Exploring a minibinder interface with Cmr5

The target is Cmr5, a bacterial protein associated with type III-B CRISPR systems: MNLDRDRARVALQEITAMQDGELDKYVSYVKGLPATIMQNGLGQALATLLAASKGEKRDDHYRLYTQLEEWLCRVNRHSPYHGKNNLMRAITSGTEEDYILAQGEALAYLHWLKKFATAYLSGKGQQQGETS

The starting design is a 72-residue minibinder: DDDDDDDDDEKFIRQMIRNFIRQARRLLRSFLRRAAAGGGDDTRASFARLIRILANSFVRFVRFVRDYLDDR

Predicted complex (target, then binder):
Amino acid sequence: MNLDRDRARVALQEITAMQDGELDKYVSYVKGLPATIMQNGLGQALATLLAASKGEKRDDHYRLYTQLEEWLCRVNRHSPYHGKNNLMRAITSGTEEDYILAQGEALAYLHWLKKFATAYLSGKGQQQGETS
Amino acid sequence: DDDDDDDDDEKFIRQMIRNFIRQARRLLRSFLRRAAAGGGDDTRASFARLIRILANSFVRFVRFVRDYLDDR
Repeated sequence: MNLDRDRARVALQEITAMQDGELDKYVSYVKGLPATIMQNGLGQALATLLAASKGEKRDDHYRLYTQLEEWLCRVNRHSPYHGKNNLMRAITSGTEEDYILAQGEALAYLHWLKKFATAYLSGKGQQQGETS
Repeated sequence: DDDDDDDDDEKFIRQMIRNFIRQARRLLRSFLRRAAAGGGDDTRASFARLIRILANSFVRFVRFVRDYLDDR
């Protein structure tokens, strides 16, 4: 029907797969990332995630970076970075047009990622109803 | 008049506006450099695409700011 439905479906898959991570930190990071992008731009926001991860692939900053990289470089066939291997390299070697388009796409995807993270991971027991 | 949360929100929104303008200026500067180099295939089509990108980005920006204010 459209790309926004694909964003939601893929974001839900990502959140559903995260049942055993550090949930409160990830939720905090994904809730704040859109504003950081709007303040500082996609490139600086992503570089900050990588720096905060200190190279630890299990760190939630790195996980969030990787989720955006997968969406922008692999999953979304309409992304200006589709087919690239490395998001930061795509950003630093690409055009300003591609960068603004990719930033918009990241924000659109983060809208769903944030909503699902809040719904399923925030405060931990968000699948409430099914206690036991 | 002088509220804590409103001041922080206003400062936050001003930073976002400043960044949007900076990005728009960069995009326009990049286009003008390409146009001055005389290399363009279709400069008019390229300019029209640039305007469309900026307009869509602006609409997204405005919606984000309004959602942010609604969320407090």

Two binder helices lie against a mostly helical site on the target, which includes Ala35, Met38 and Gln39 at one end, Glu96 and Glu97 at the other, and Ile100 and Leu101 between. All structures and outcomes here come from computational prediction and have not been tested experimentally. Mutations are always in the binder, and each round is built on and compared with the best design so far.

Round 1. What does L27I/D71E do? Leu27, in the first helix, rests against target Glu96 and Glu97, while Asp71, in the second, has no steady contact.

Result: The variant scores far below the start and is dropped. It has no reliable placement on the target. Isoleucine branches near the backbone and may fit poorly, but either mutation could be responsible.

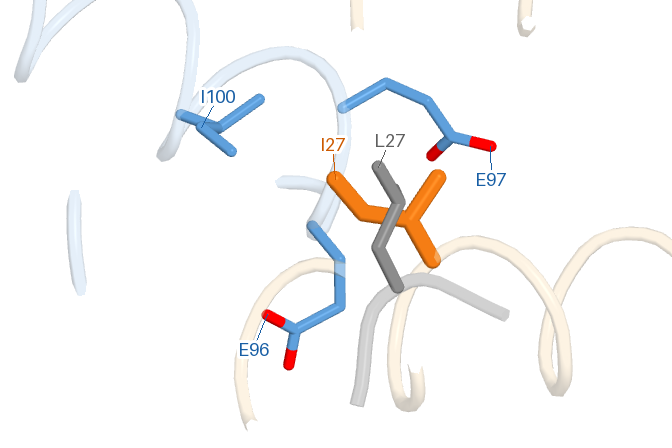
L27I beside target Glu96, Glu97 and Ile100, with the old side chain gray, the new one orange and target residues blue. In every panel, a dashed line is a polar contact in that particular model; the description keeps to bonds found in a majority of the models.

Round 2. How does D8E/N56F fare? Neither Asp8, in the first helix, nor Asn56, in the second, touches the target consistently.

Result: It outperforms the start in silico, and both mutations are kept. Neither new residue makes steady contact. Binder Arg26 gains a salt bridge to target Glu96, while binder Arg60 leaves target Leu107 and nears the like-charged target Arg7. Any benefit seems indirect.

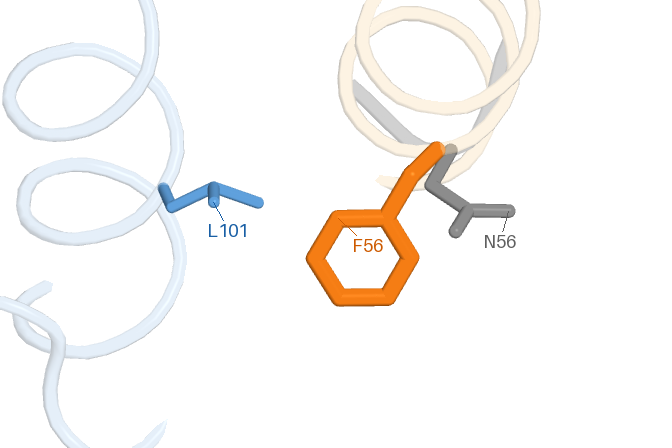
N56F shown with target Leu101.

Round 3. What about L27R/R34Q? Leu27 lies against the target's two glutamates, and binder Arg34, further along that helix, forms a salt bridge with Glu97.

Result: The pair is predicted to be strongly deleterious, leaving the binder's position uncertain. Glutamine cannot keep the salt bridge, though the arginine may also contribute.

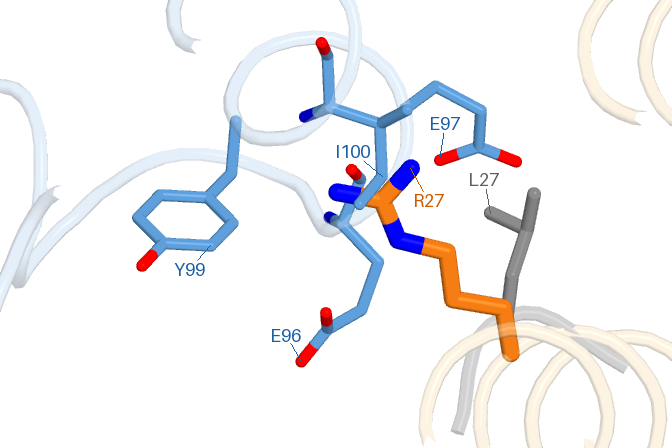
L27R with target Glu96, Glu97, Tyr99 and Ile100, the variant laid onto the earlier design's pose.

Round 4. What follows from F12V? Phe12, in the first helix, leans on target Gln39.

Result: This mutation scores far above the best design so far and is carried forward. Val12 still touches Gln39, and binder Met16 now reaches target Ala35. Removing the bulky ring plausibly lets the helix settle more snugly.

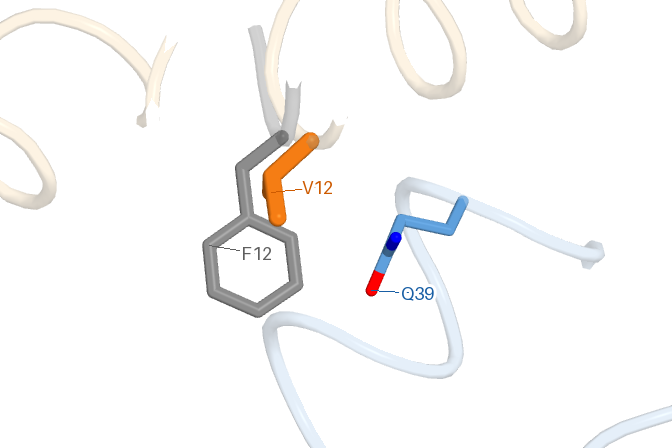
F12V beside target Gln39.

Round 5. How does Q23N/R26E compare? In the first helix, Gln23 touches target Ile100 and hydrogen-bonds to target Gln103, while Arg26 pairs with Glu96.

Result: It underperforms in silico and is set aside. Asn23 keeps the Ile100 contact but loses the hydrogen bond, probably for lack of reach. Glu26 still touches Glu96, with like charges replacing the salt bridge. Either change could explain the decline.

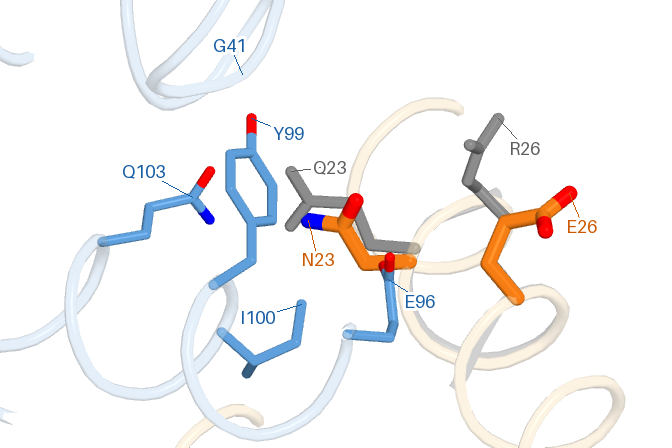
Q23N/R26E with target Glu96, Tyr99, Ile100 and Gln103.

Round 6. What happens with I53Y/Y68V? In the second helix, Ile53 nestles against target Glu97, Ile100 and Leu101, and Tyr68 grazes Ala35.

Result: The variant falls far below the best design so far, with no dependable binding arrangement predicted. Tyrosine may be too large for position 53, although the loss of the ring at 68 could also matter.

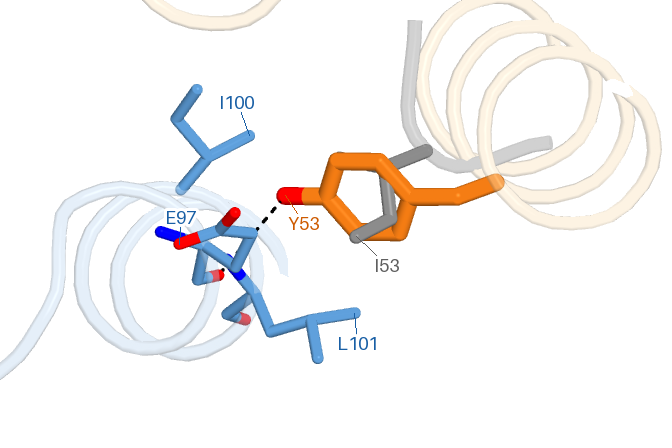
I53Y with target Glu97, Ile100 and Leu101.

Round 7. Where does L27K/R60L lead? Leu27 meets Glu96 and Glu97. Arg60, in the second helix, lies against target Gly104 and Leu107 in the current model and hydrogen-bonds to the Gly104 backbone.

Result: The prediction is strongly deleterious, and the complex is poorly defined. Lysine may be awkward at 27, and leucine cannot make arginine's hydrogen bond, but their effects cannot be separated.

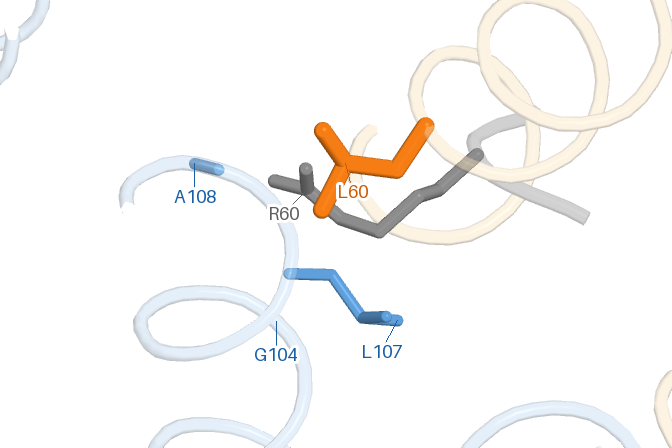
R60L with target Gly104, Leu107 and Ala108.

Round 8. What is the effect of L27S/F61M? Leu27 sits by the same glutamates, and Phe61, in the second helix, rests on target Met38.

Result: The pair is predicted to be neutral and is not adopted. Ser27 only brushes Glu96, Glu97 and Ile100, Met61 keeps the Met38 contact, and Arg60 loses its hydrogen bond. A small side chain appears tolerable at 27, and methionine seems a workable substitute for the ring.

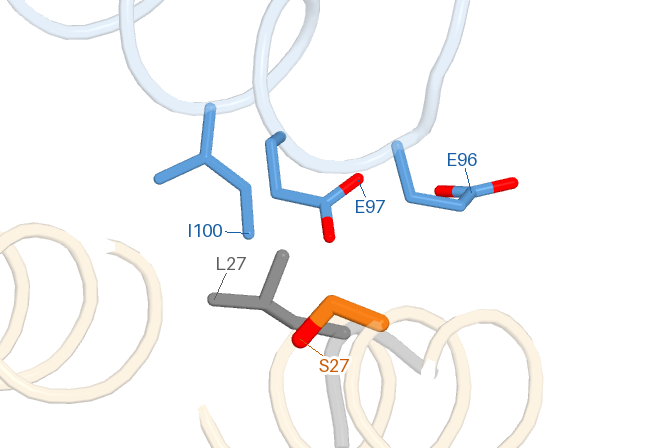
L27S with target Glu96, Glu97 and Ile100.

Round 9. What does L27R do alone? It replaces the leucine touching Glu96 and Glu97, this time with Arg34 in place.

Result: It underperforms by a wide margin in silico, and the binder cannot be placed with confidence. Arginine alone is enough to do this, despite the acidic neighbors. Since serine is tolerated, the position may lack room for a long, charged side chain.

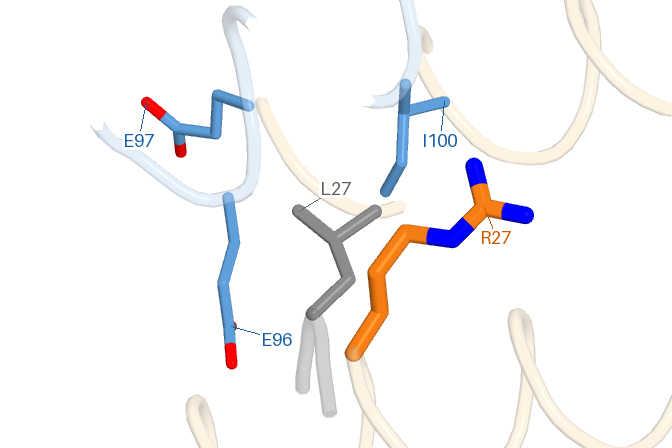
L27R with target Glu96, Glu97 and Ile100.

Round 10. And R60K/F61E? Arg60 contacts Gly104, including its backbone, and Leu107, while Phe61 touches Met38.

Result: This variant scores below the best design so far and is discarded. The binder shifts: Lys60 just reaches target His111, Glu61 lies against target Pro34, Met38 and Leu107, and binder Ile53 loses Glu97 and Ile100. A charge among nonpolar residues is a likely cost, though the lysine may share responsibility.

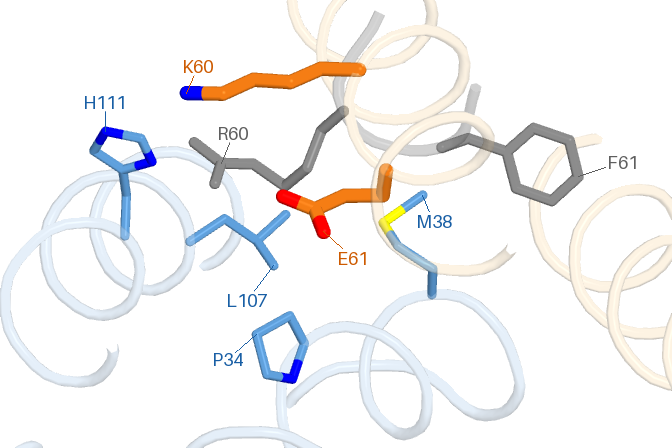
R60K/F61E with target Pro34, Met38, Leu107 and His111, the old binder laid onto the new pose.

Round 11. How does I53L/R60T turn out? Ile53 touches Glu97, Ile100 and Leu101, and Arg60 holds its contacts with Gly104 and Leu107.

Result: The pair is predicted to be beneficial, and both mutations are kept. Leu53 contacts Glu97 and Leu101, while Thr60 only skims Gly104 and Leu107. Binder Phe56 now meets Ile100 and Leu101, and Leu27 reaches Ile100, although binder Phe64 loses Pro34 and Ala35. Better nonpolar packing in the middle of the site may explain the joint gain.

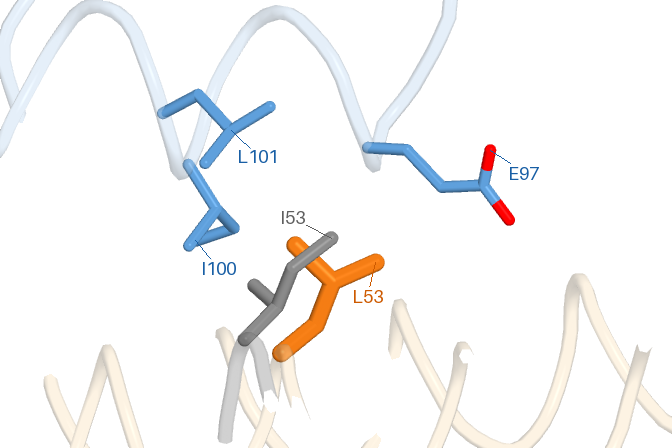
I53L with target Glu97, Ile100 and Leu101.

Round 12. What comes of Q15G? Gln15, in the first helix, lies against Gln39 and hydrogen-bonds to its backbone.

Result: The variant scores about level with the best design so far, which stays. Gly15 makes only faint contact with Met38 and Gln39, suggesting that the hydrogen bond is dispensable.

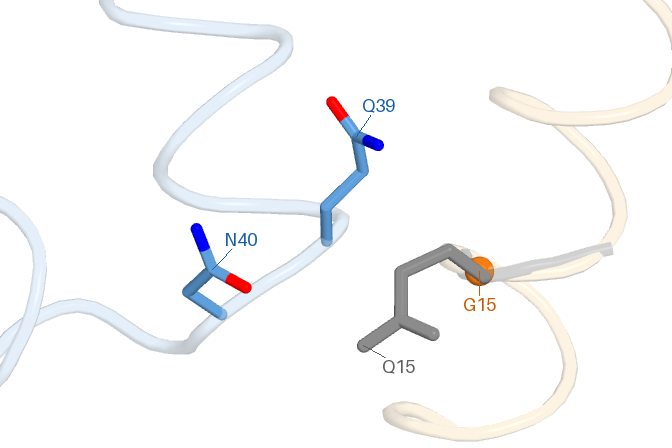
Q15G with target Gln39 and Asn40.

Round 13. What does M16H/D67T bring? Met16 spans target Ala35, Met38 and Gln39, and Asp67, in the second helix, forms a salt bridge with target Lys114.

Result: It underperforms severely in silico, with no reliable docking. Histidine is more rigid and polar than methionine, and threonine cannot form the salt bridge, so both are plausible causes.

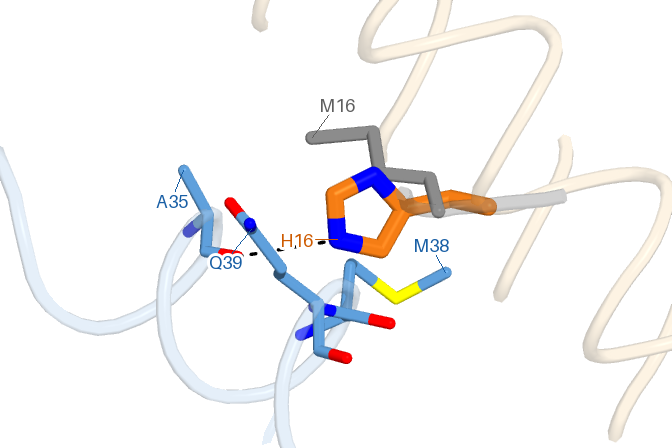
M16H with target Ala35, Met38 and Gln39.

Round 14. How about R22K/R26K? In the first helix, Arg22 lightly touches target Asn40, and Arg26 has its salt bridge to Glu96.

Result: The prediction is essentially unchanged, and neither mutation is kept. Lys22 has no steady contact, and Lys26 touches Glu96 without a salt bridge. That bridge seems optional, at least when the positive charge remains.

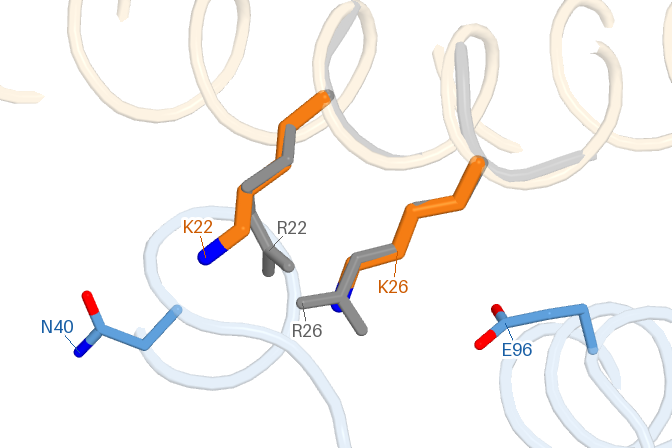
R22K/R26K with target Asn40 and Glu96.

Round 15. What happens with Q15R/R26K? Gln15 hydrogen-bonds to the Gln39 backbone, and Arg26 pairs with Glu96.

Result: This combination is predicted to be neutral, so the best design so far stands. Arg15 touches and hydrogen-bonds to Gln39, and Lys26 again contacts Glu96 without the bridge. Accepting both glycine and arginine, position 15 looks permissive.

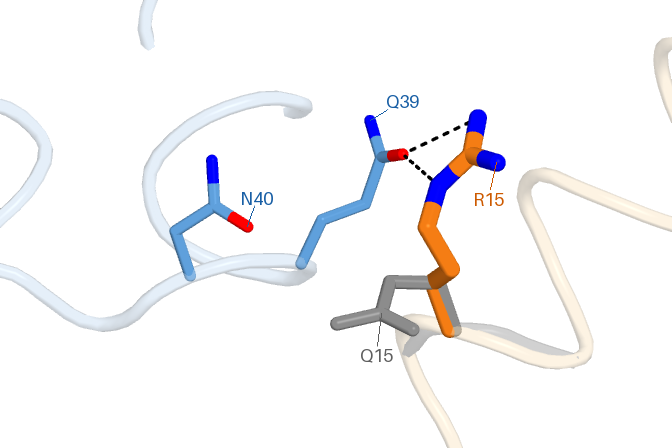
Q15R with target Gln39 and Asn40.

Round 16. How does M16A/F61L fare? Met16 covers Ala35, Met38 and Gln39, and Phe61 meets Met38 from the other helix.

Result: It scores below the best design so far and is dropped. Ala16 retains only Met38, which Leu61 also touches. Binder Asn19 rearranges its contacts, and Gln23 loses its hydrogen bond to Gln103. Alanine probably leaves space unfilled, though the leucine may contribute.

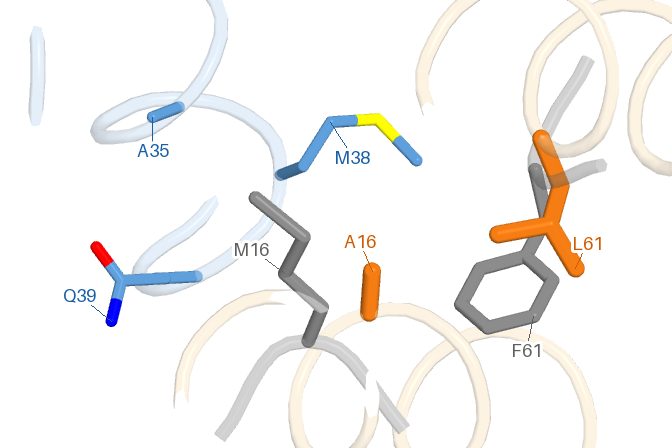
M16A/F61L with target Ala35, Met38 and Gln39.

The best design overall comes from round 11 and carries D8E/F12V/I53L/N56F/R60T. It scores far above the start, with a confidently predicted interface: DDDDDDDEDEKVIRQMIRNFIRQARRLLRSFLRRAAAGGGDDTRASFARLIRLLAFSFVTFVRFVRDYLDDR

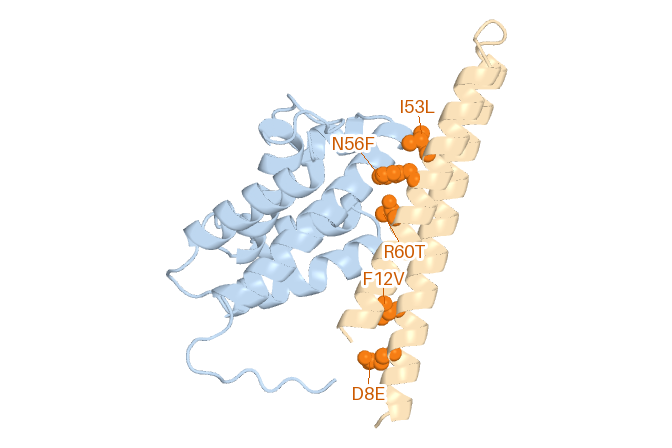
The whole final complex, with the target pale blue, the binder pale orange and side chains that differ from the start as orange spheres.

What does this target want from a binder? The predictions favor nonpolar coverage of both parts of the site. Around target Ala35, Met38 and Gln39, that means compact Val12 rather than phenylalanine, flexible Met16, and phenylalanine or methionine at 61, with Phe64 and Tyr68 alongside. Around target Ile100 and Leu101, it means Leu27, Leu53 and Phe56, with a small threonine nearby at 60.

The favored design also keeps polar partners: Asn19 for the Met38 backbone, Gln23 for Gln103, Arg26 and Arg34 for Glu96 and Glu97, and Asp67 and Asp71 for Lys114. Positions 15 and 22 appear forgiving, and 26 accepts lysine.

The predictions argue most clearly against arginine at 27, despite the acidic surroundings. On weaker evidence from paired mutations, they also disfavor lysine or isoleucine at 27, histidine or alanine at 16, tyrosine at 53, and glutamate at 26 or 61.